The target is a four helix bundle protein from Gemmatimonas.

Target sequence: MQDPANIQAWHRAIELAVRVHRITRSIRRAEAPGLASQLRRAVGSIPTNIAEGVGQPTAADCARFLSYAISSAFEVESHLVLAEKLGLRLPGIGDAIDETRQVRRMTYGLRQHFVRKAADEKAAAKGKEASRPSDLPPPP

Starting nanobody, numbered sequentially along the chain: QVQLQESGGGLVQAGGSLRLSCVASGRISSNRSDVWFRQAPGKERKFVAAILDDYTIYAESVKGRFTISRDNAKNTVHLQMNSLKPEDTAVYYCHSYVYRTGPDYWGKGTQVTVSS

A model of the two together, with the target as the first chain:
């Protein structure tokens, strides 16, 4: 977790998790059984997967964990939209939906960085495999 | 300028416990997240635990064994480490991130060594 962009995305995900946790305190169990617990689980998975991803030894594995974080962000958004459609009056839910989308977009940008890095690592490995000392320049 | 200083590291046998502390010198917003990271020799720095307000999150490898807490009055963050394993051997760093945009601060680290 040394890259400033990785740290910022991860901290925004933690801040989102706190925001969503606060919203779930207003969800009455009788009105929406299981919704609060599903939201807490899904939103907690976002920062967890970001942290796990950026600690991976390969860029491809980093991207895979960031895809899990993106999937969790879609799940959070789906639950929040469902709460809205159910007519639950949850202060701050519009801001939470917007923040979830922003965190997802930040995480997607981070994932795309590692997808490009993984492609560069694969190209470098192929360059070594295809190049017997002098056929190709070293990859960057 | 804010400086973070860790303490409480050392050598401990497997199954033992240690309590790490991180003290902030200077003024830092209470509206922040505090984090423990660790770095084993030759490995990437990995997340251990974080706290923001009353919300806590743990790496899967330490869940149930480690507890993060914060004492705002003393500007101190703790990591209680129980049931220690040789795999927990690392330099432990504290990190603080002021809400939204930073700034962020890092400690210099404290060594934890768990013998088998």
């Amino acid at each position: 977790m040394q890259d400033p962009a990785n740290i910022q995305a991860w901290h925004r995900a933690i801040e989102l998790a706190v925001r969503v946790h606060r919203i779930t305190r207003s969800i009455r169990r009788a009105e929406a059984p299981g919704l609060a617990s599903q939201l807490r689980r899904a939103v907690g998975s976002i920062p967890t997967n970001i942290a796990e991803g950026v600690g991976q030894p390969t860029a491809a594995d980093c991207a895979r964990f960031l895809s899990y974080a993106i999937s969790s962000a879609f799940e959070v958004e789906s639950h929040l939209v469902l709460a809205e459609k159910l007519g639950l009056r949850l202060p701050g839910i519009g801001d939470a939906i917007d923040e979830t989308r922003q965190v997802r977009r930040m995480t997607y940008g981070l994932r795309q960085h590692f997808v490009r890095k993984a492609a560069d690592e694969k190209a470098a490995a192929k360059g070594k495999e295809a190049s017997r000392p002098s056929d190709l320049p070293p990859p960057p | 300028q804010v400086q973070l200083q860790e303490s409480g590291g050392g050598l401990v046998q497997a199954g033992g416990s240690l309590r790490l502390s991180c003290v902030a010198s200077g003024r830092i917003s209470s509206n922040r997240s505090d984090v423990w990271f660790r770095q084993a020799p030759g490995k990437e720095r990995k997340f251990v635990a974080a706290i923001l307000d009353d919300y806590t999150i743990y790496a899967e490898s330490v869940k149930g064994r480690f507890t993060i807490s914060r004492d705002n009055a003393k500007n101190t963050v703790h990591l209680q480490m129980n049931s220690l394993k040789p795999e927990d051997t690392a330099v432990y760093y504290c990190h603080s991130y002021v809400y939204r945009t930073g700034p962020d601060y890092w400690g210099k680290g404290t060594q934890v060594t768990v013998s088998s």

Every structure and outcome described here is a computed prediction, not a laboratory measurement.

## Design 1: positions 53 and 55

In the binder's CDR2 loop, aspartate 53 changes to methionine and tyrosine 55 to phenylalanine. Asp53 forms a salt bridge with target Arg22, and Tyr55 lies against target Ala17, Val18 and His21. Predicted binding is sharply reduced, so the starting nanobody remains the reference, the design to beat. No reliable pose emerges. Losing the charge pair is a plausible cause, but the missing hydroxyl may also matter.

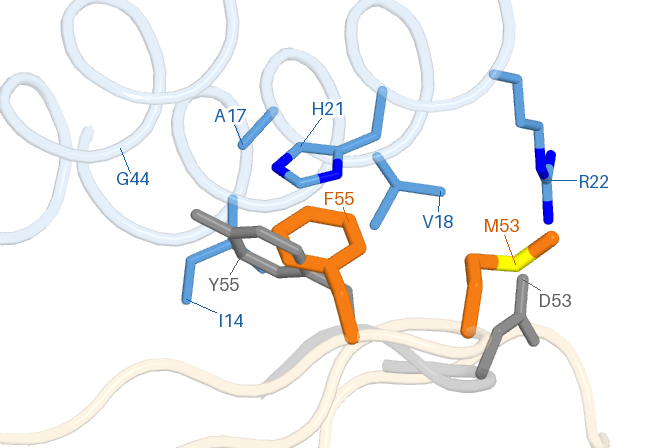
Aspartate 53 to methionine and tyrosine 55 to phenylalanine, overlaid on the reference pose, with old side chains gray, new ones orange and target residues, including Val18, His21 and Arg22, blue. Dashes in these pictures mark polar contacts in a single prediction; the description keeps to bonds found in a majority of the models.

## Design 2: position 102

Binder glycine 102, a CDR3 residue without consistent target contact, changes to arginine. This is a much poorer predicted binder and is discarded. Its placement is uncertain, and contacts offer no explanation; the loop may need glycine's flexibility or small size.

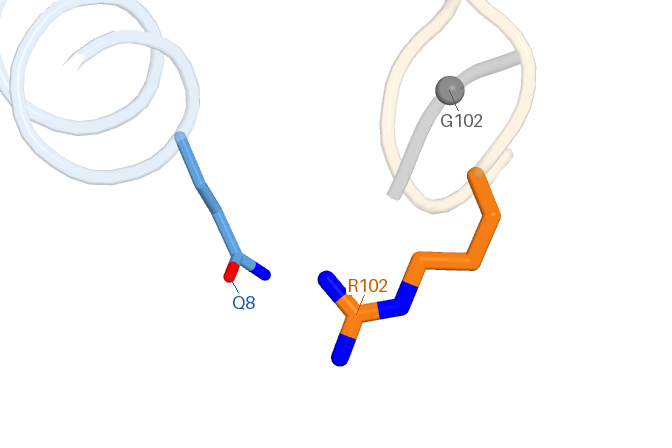
Glycine 102 to arginine, overlaid on the reference pose, with target Gln8.

## Design 3: position 53

Binder aspartate 53, the partner of target Arg22, changes to glutamate. Predicted binding is improved, and this design becomes the reference. Glu53 keeps the salt bridge, and its extra methylene may let the carboxylate meet the arginine more comfortably.

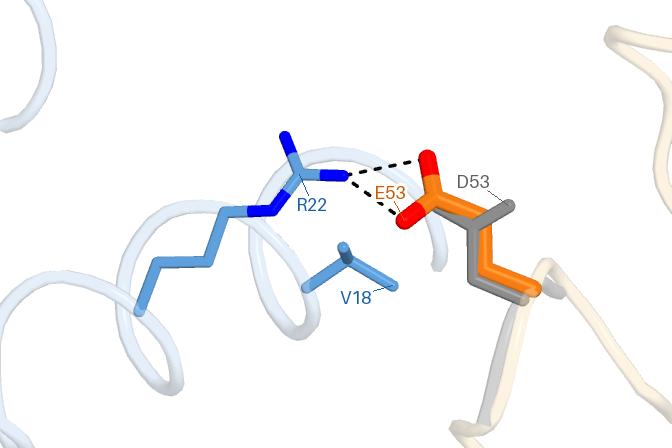
Aspartate 53 to glutamate, with target Val18 and Arg22.

## Design 4: positions 57 and 102

The binder swaps are isoleucine 57 to methionine and glycine 102 to arginine. Ile57, in CDR2, rests on target Ile14 and Pro47, while Gly102 has no regular partner. The predicted effect is strongly negative, and the reference stands. The complex cannot be modelled confidently. Arg102 was damaging alone and could account for this.

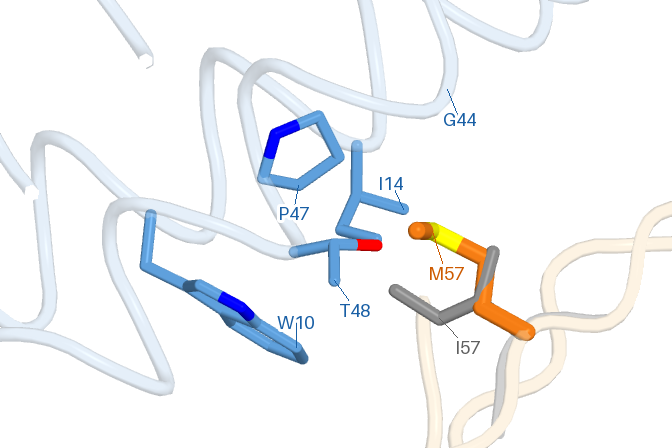
Isoleucine 57 to methionine, with target Ile14, Pro47 and Thr48.

## Design 5: position 104

Aspartate 104 changes to serine in the binder's CDR3, where it only grazes target Ile7. Predicted binding is greatly reduced, so Asp104 stays. No dependable pose results. So marginal a contact hardly explains the loss, and the aspartate may instead support the loop's shape.

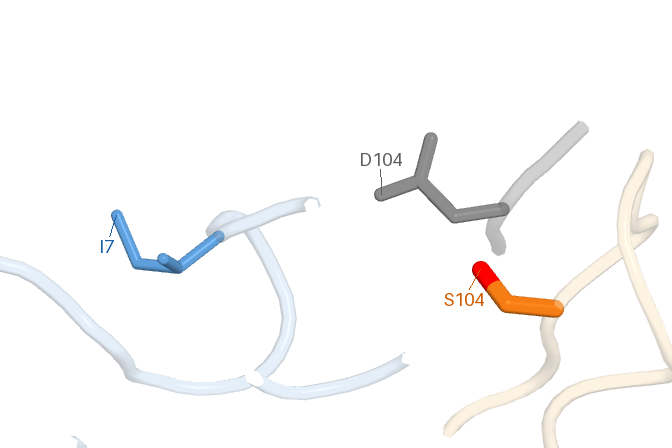
Aspartate 104 to serine, with target Ile7.

## Design 6: positions 30 and 31

In the binder's CDR1, serine 30 changes to aspartate and asparagine 31 to tyrosine. Neither original residue consistently touches the target. The result is a better predicted binder, and both swaps enter the reference.

Asp30 finds no lasting partner, but Tyr31 lies against target Glu15 and hydrogen bonds to it. Binder Tyr99 gains contact with target His11, including a hydrogen bond to its backbone. Binder Arg100 loses a backbone hydrogen bond with Glu15 but no longer sits near the like charge of target Arg12. New bonds and less repulsion may both help, although neither swap is tested alone.

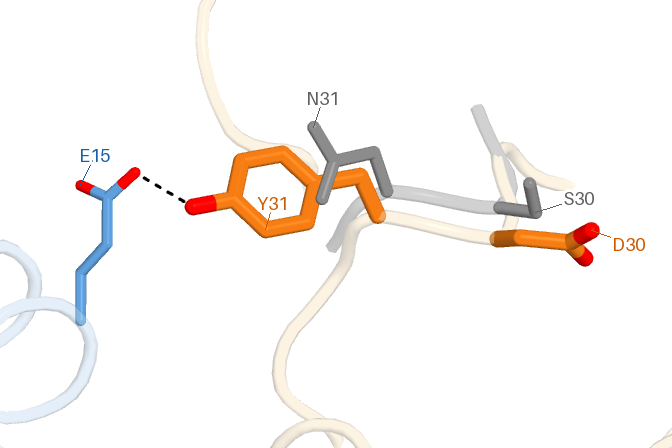
Serine 30 to aspartate and asparagine 31 to tyrosine, with target Glu15.

## Design 7: positions 33 and 102

Binder serine 33 changes to threonine and glycine 102 to arginine. Ser33, in CDR1, brushes target Ile14, and Gly102 makes no persistent contact. Predicted binding is much reduced, and neither swap is kept. The binder has no clear placement. Arg102 is again a likely cause, leaving threonine's effect unknown.

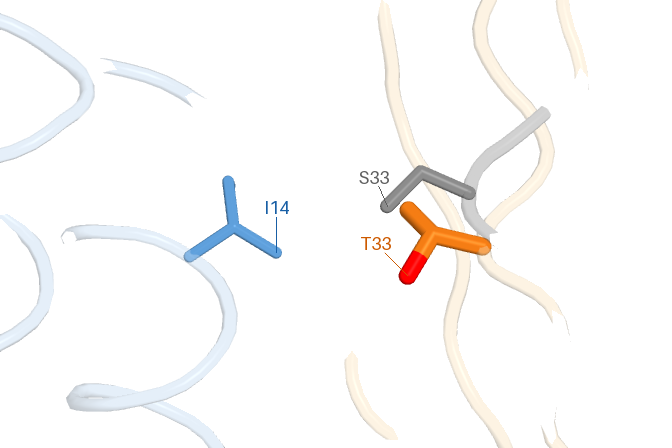
Serine 33 to threonine, with target Ile14.

## Design 8: positions 57 and 102

The binder swaps isoleucine 57 to methionine and glycine 102 to arginine are applied to the updated reference. Ile57 still touches target Ile14 and Pro47, and Gly102 still lacks a partner. The predicted effect is strongly negative, and the pair is dropped. The pose is again unresolved, suggesting that the CDR1 changes cannot offset this combination.

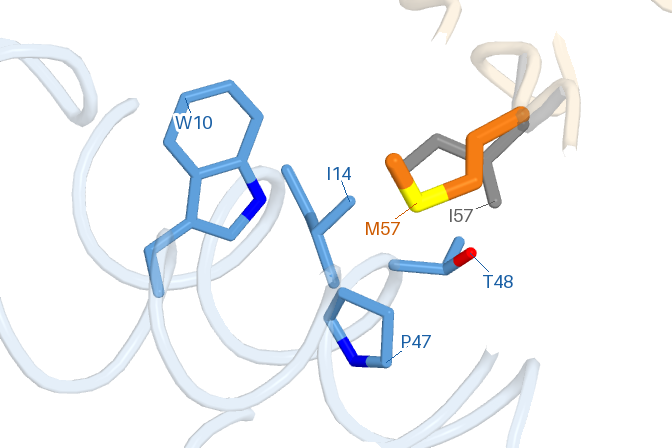
Isoleucine 57 to methionine, overlaid on the reference pose, with target Ile14, Pro47 and Thr48.

## Design 9: positions 57 and 98

Binder isoleucine 57 changes to methionine and valine 98 to proline. Ile57 contacts target Ile14 and Pro47, whereas Val98, in CDR3, has no stable contact. Predicted binding is improved, making this the reference.

Met57 retains those partners and also reaches target Thr48, while Pro98 stays off the interface. The longer, flexible methionine may cover the helix better, and proline may stiffen CDR3; their contributions cannot be separated. The result further implicates Arg102 in designs 4 and 8.

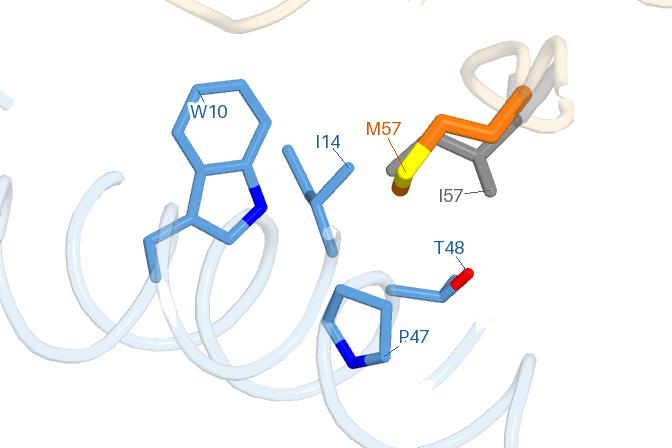
Isoleucine 57 to methionine, with target Trp10, Ile14, Pro47 and Thr48.

## Design 10: position 53

Binder glutamate 53, which forms the salt bridge to target Arg22, changes to isoleucine. This is a far poorer predicted binder, and Glu53 is retained. No convincing complex forms in the model. A hydrocarbon side chain cannot pair with arginine's charge, and all the variants at this position are consistent with a need for an acid.

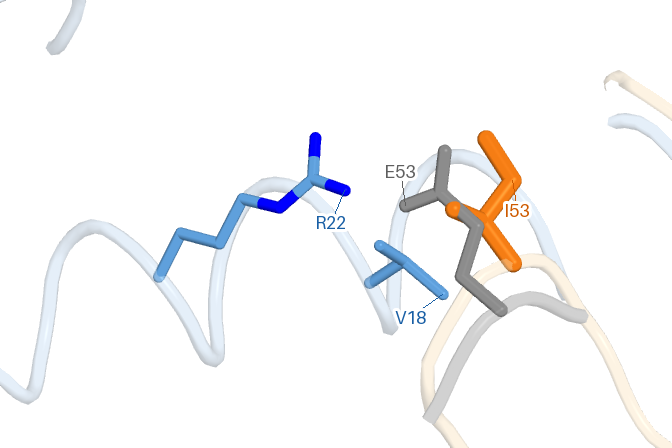
Glutamate 53 to isoleucine, overlaid on the reference pose, with target Val18 and Arg22.

## Design 11: positions 35 and 97

The binder swaps are valine 35 to isoleucine in CDR1 and tyrosine 97 to phenylalanine in CDR3. Val35 sits against target Trp10, and Tyr97 against target Ile7 and His11. Predicted binding is sharply reduced, and both are rejected.

Ile35 still meets Trp10, but Phe97 keeps only His11, and binder His95 loses its hydrogen bond to that histidine. Binder Phe37 trades target Met1 for Pro4 and Ala5, while binder Glu44 hydrogen bonds to the Met1 backbone. The added bulk, the missing hydroxyl or both may disturb the fit around His11.

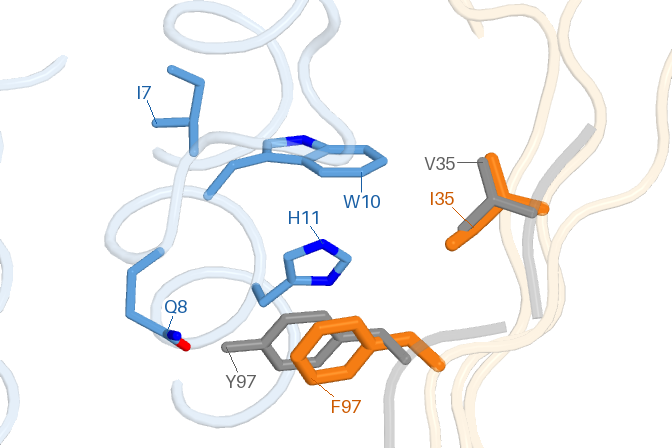
Valine 35 to isoleucine and tyrosine 97 to phenylalanine, with target Ile7, Trp10 and His11.

## Design 12: positions 33 and 99

Binder serine 33 changes to valine and tyrosine 99 to leucine. Ser33 now skims target His11; Tyr99, in CDR3, contacts target His11 and Glu15 and hydrogen bonds to the His11 backbone. The predicted effect is large and negative, so the reference holds. No trustworthy pose is found. Leucine's side chain cannot hydrogen bond, which may contribute, as may branching at position 33.

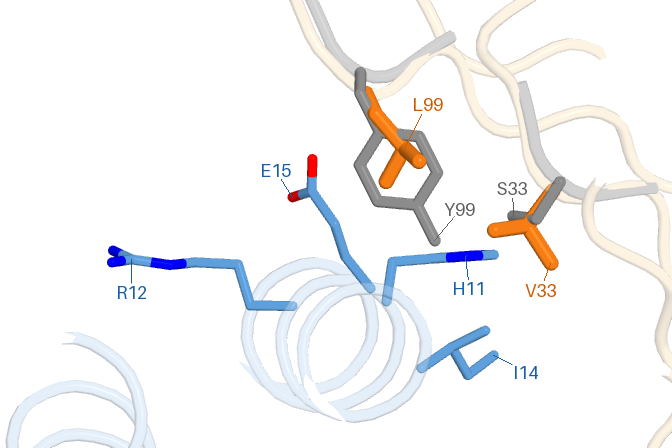
Serine 33 to valine and tyrosine 99 to leucine, overlaid on the reference pose, with target His11, Ile14 and Glu15.

## Design 13: positions 97 and 99

Binder tyrosine 97 changes to isoleucine and tyrosine 99 to asparagine. Together, the original rings cover target Ile7, His11 and Glu15 on successive helical turns. The design is a much poorer predicted binder and is set aside. Its pose is uncertain, perhaps because the smaller side chains cannot span this strip.

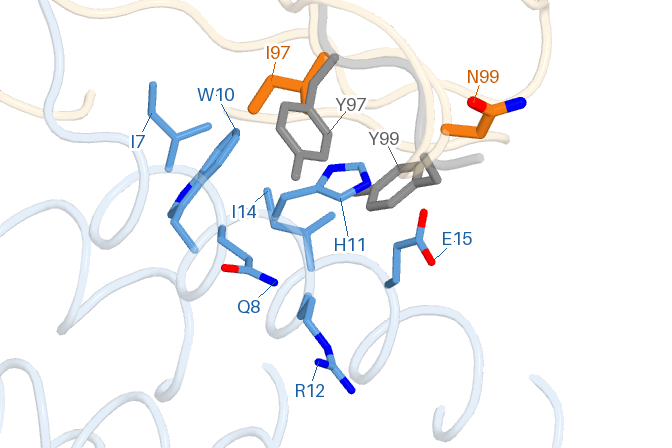
Tyrosine 97 to isoleucine and tyrosine 99 to asparagine, with target Ile7, His11 and Glu15.

## Design 14: position 35

Binder valine 35, which touches target Trp10, changes to methionine. Predicted binding is reduced, and valine stays. Met35 reaches target His11 as well as Trp10, but binder Phe37 loses contact with target Met1. The larger side chain may crowd a space that valine already fills.

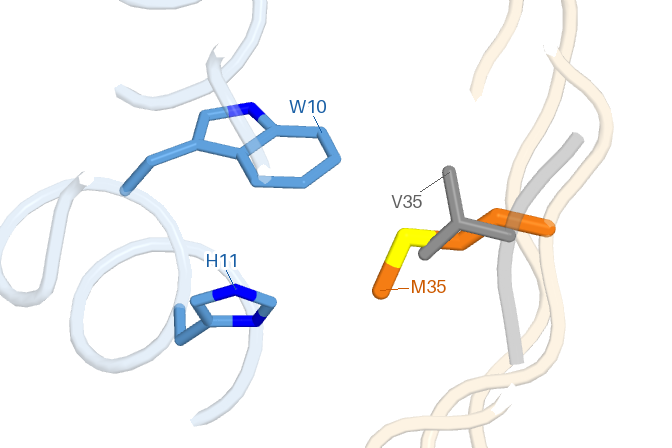
Valine 35 to methionine, with target Trp10 and His11.

## Design 15: position 55

Binder tyrosine 55, lying across target Ala17, Val18 and His21, changes to valine. The predicted effect is negative, and the reference is kept.

Val55 loses Ala17 and the pose shifts. Binder His95 loses its hydrogen bond to target His11, binder Tyr97 leaves target Ile7, and binder Phe37 and Glu44 change contacts as in design 11. The broad ring therefore appears to help orient the whole nanobody.

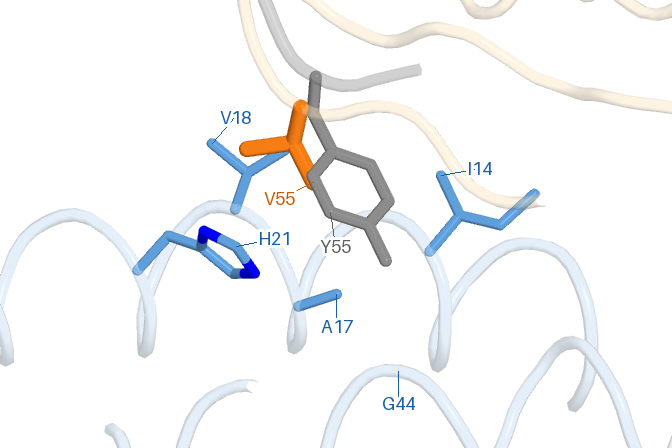
Tyrosine 55 to valine, with target Ala17, Val18 and His21.

## Design 16: position 99

Binder tyrosine 99 changes to glutamate. The tyrosine rests on target His11 and Glu15 and hydrogen bonds to the His11 backbone. Predicted binding is greatly reduced, so Tyr99 remains. The binder cannot be placed reliably. Every replacement here removes the aromatic ring, a plausible shared cause, and glutamate may also repel Glu15.

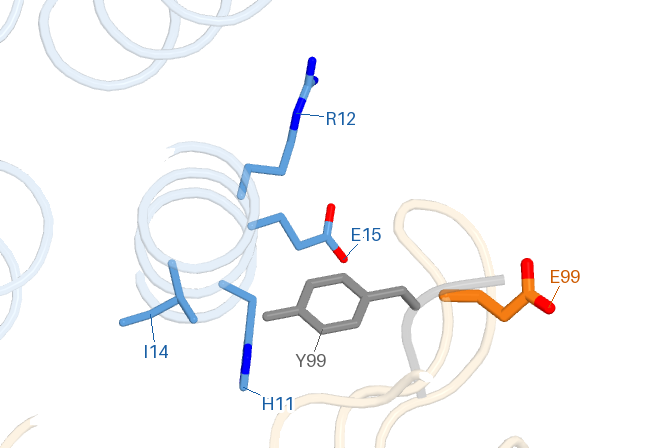
Tyrosine 99 to glutamate, with target His11 and Glu15.

## What the predictions favor

Design 9 is the best overall and a far better predicted binder than the starting nanobody. It carries Asp30, Tyr31, Glu53, Met57 and Pro98, and its interface is modelled with confidence.

Final sequence: QVQLQESGGGLVQAGGSLRLSCVASGRISDYRSDVWFRQAPGKERKFVAAILEDYTMYAESVKGRFTISRDNAKNTVHLQMNSLKPEDTAVYYCHSYPYRTGPDYWGKGTQVTVSS

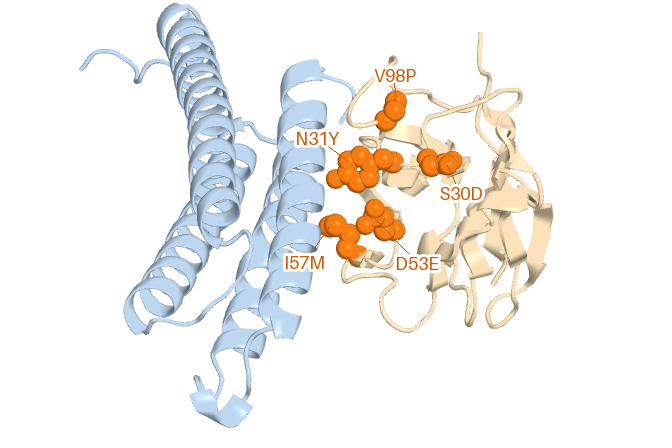
The final complex, with the target pale blue, the binder pale orange and side chains that differ from the start as orange spheres.

The predictions favor a binder that follows the target helix from Ile7 to Arg22. Binder position 53 needs an acid facing target Arg22, preferably glutamate. Tyrosines suit binder positions 55, 97 and 99, covering the helix face. Binder His95 hydrogen bonds to target His11, while binder Tyr31 and Arg100 meet target Glu15 through a hydrogen bond and a salt bridge.

Nonpolar side chains supply much of the rest. Compact Val35 joins binder Phe37, Phe47 and Ala50 around target Trp10. Binder Leu52 covers target Ile14 and Val18, and binder Met57 extends to target Pro47 and Thr48. Tyr31 and Met57 are supported only alongside Asp30 and Pro98, respectively.

The predictions disfavor a nonpolar residue at binder position 53, extra bulk at 35 and loss of the interface tyrosines. They also disfavor arginine at 102 and serine at 104, even though the original residues there make little or no target contact.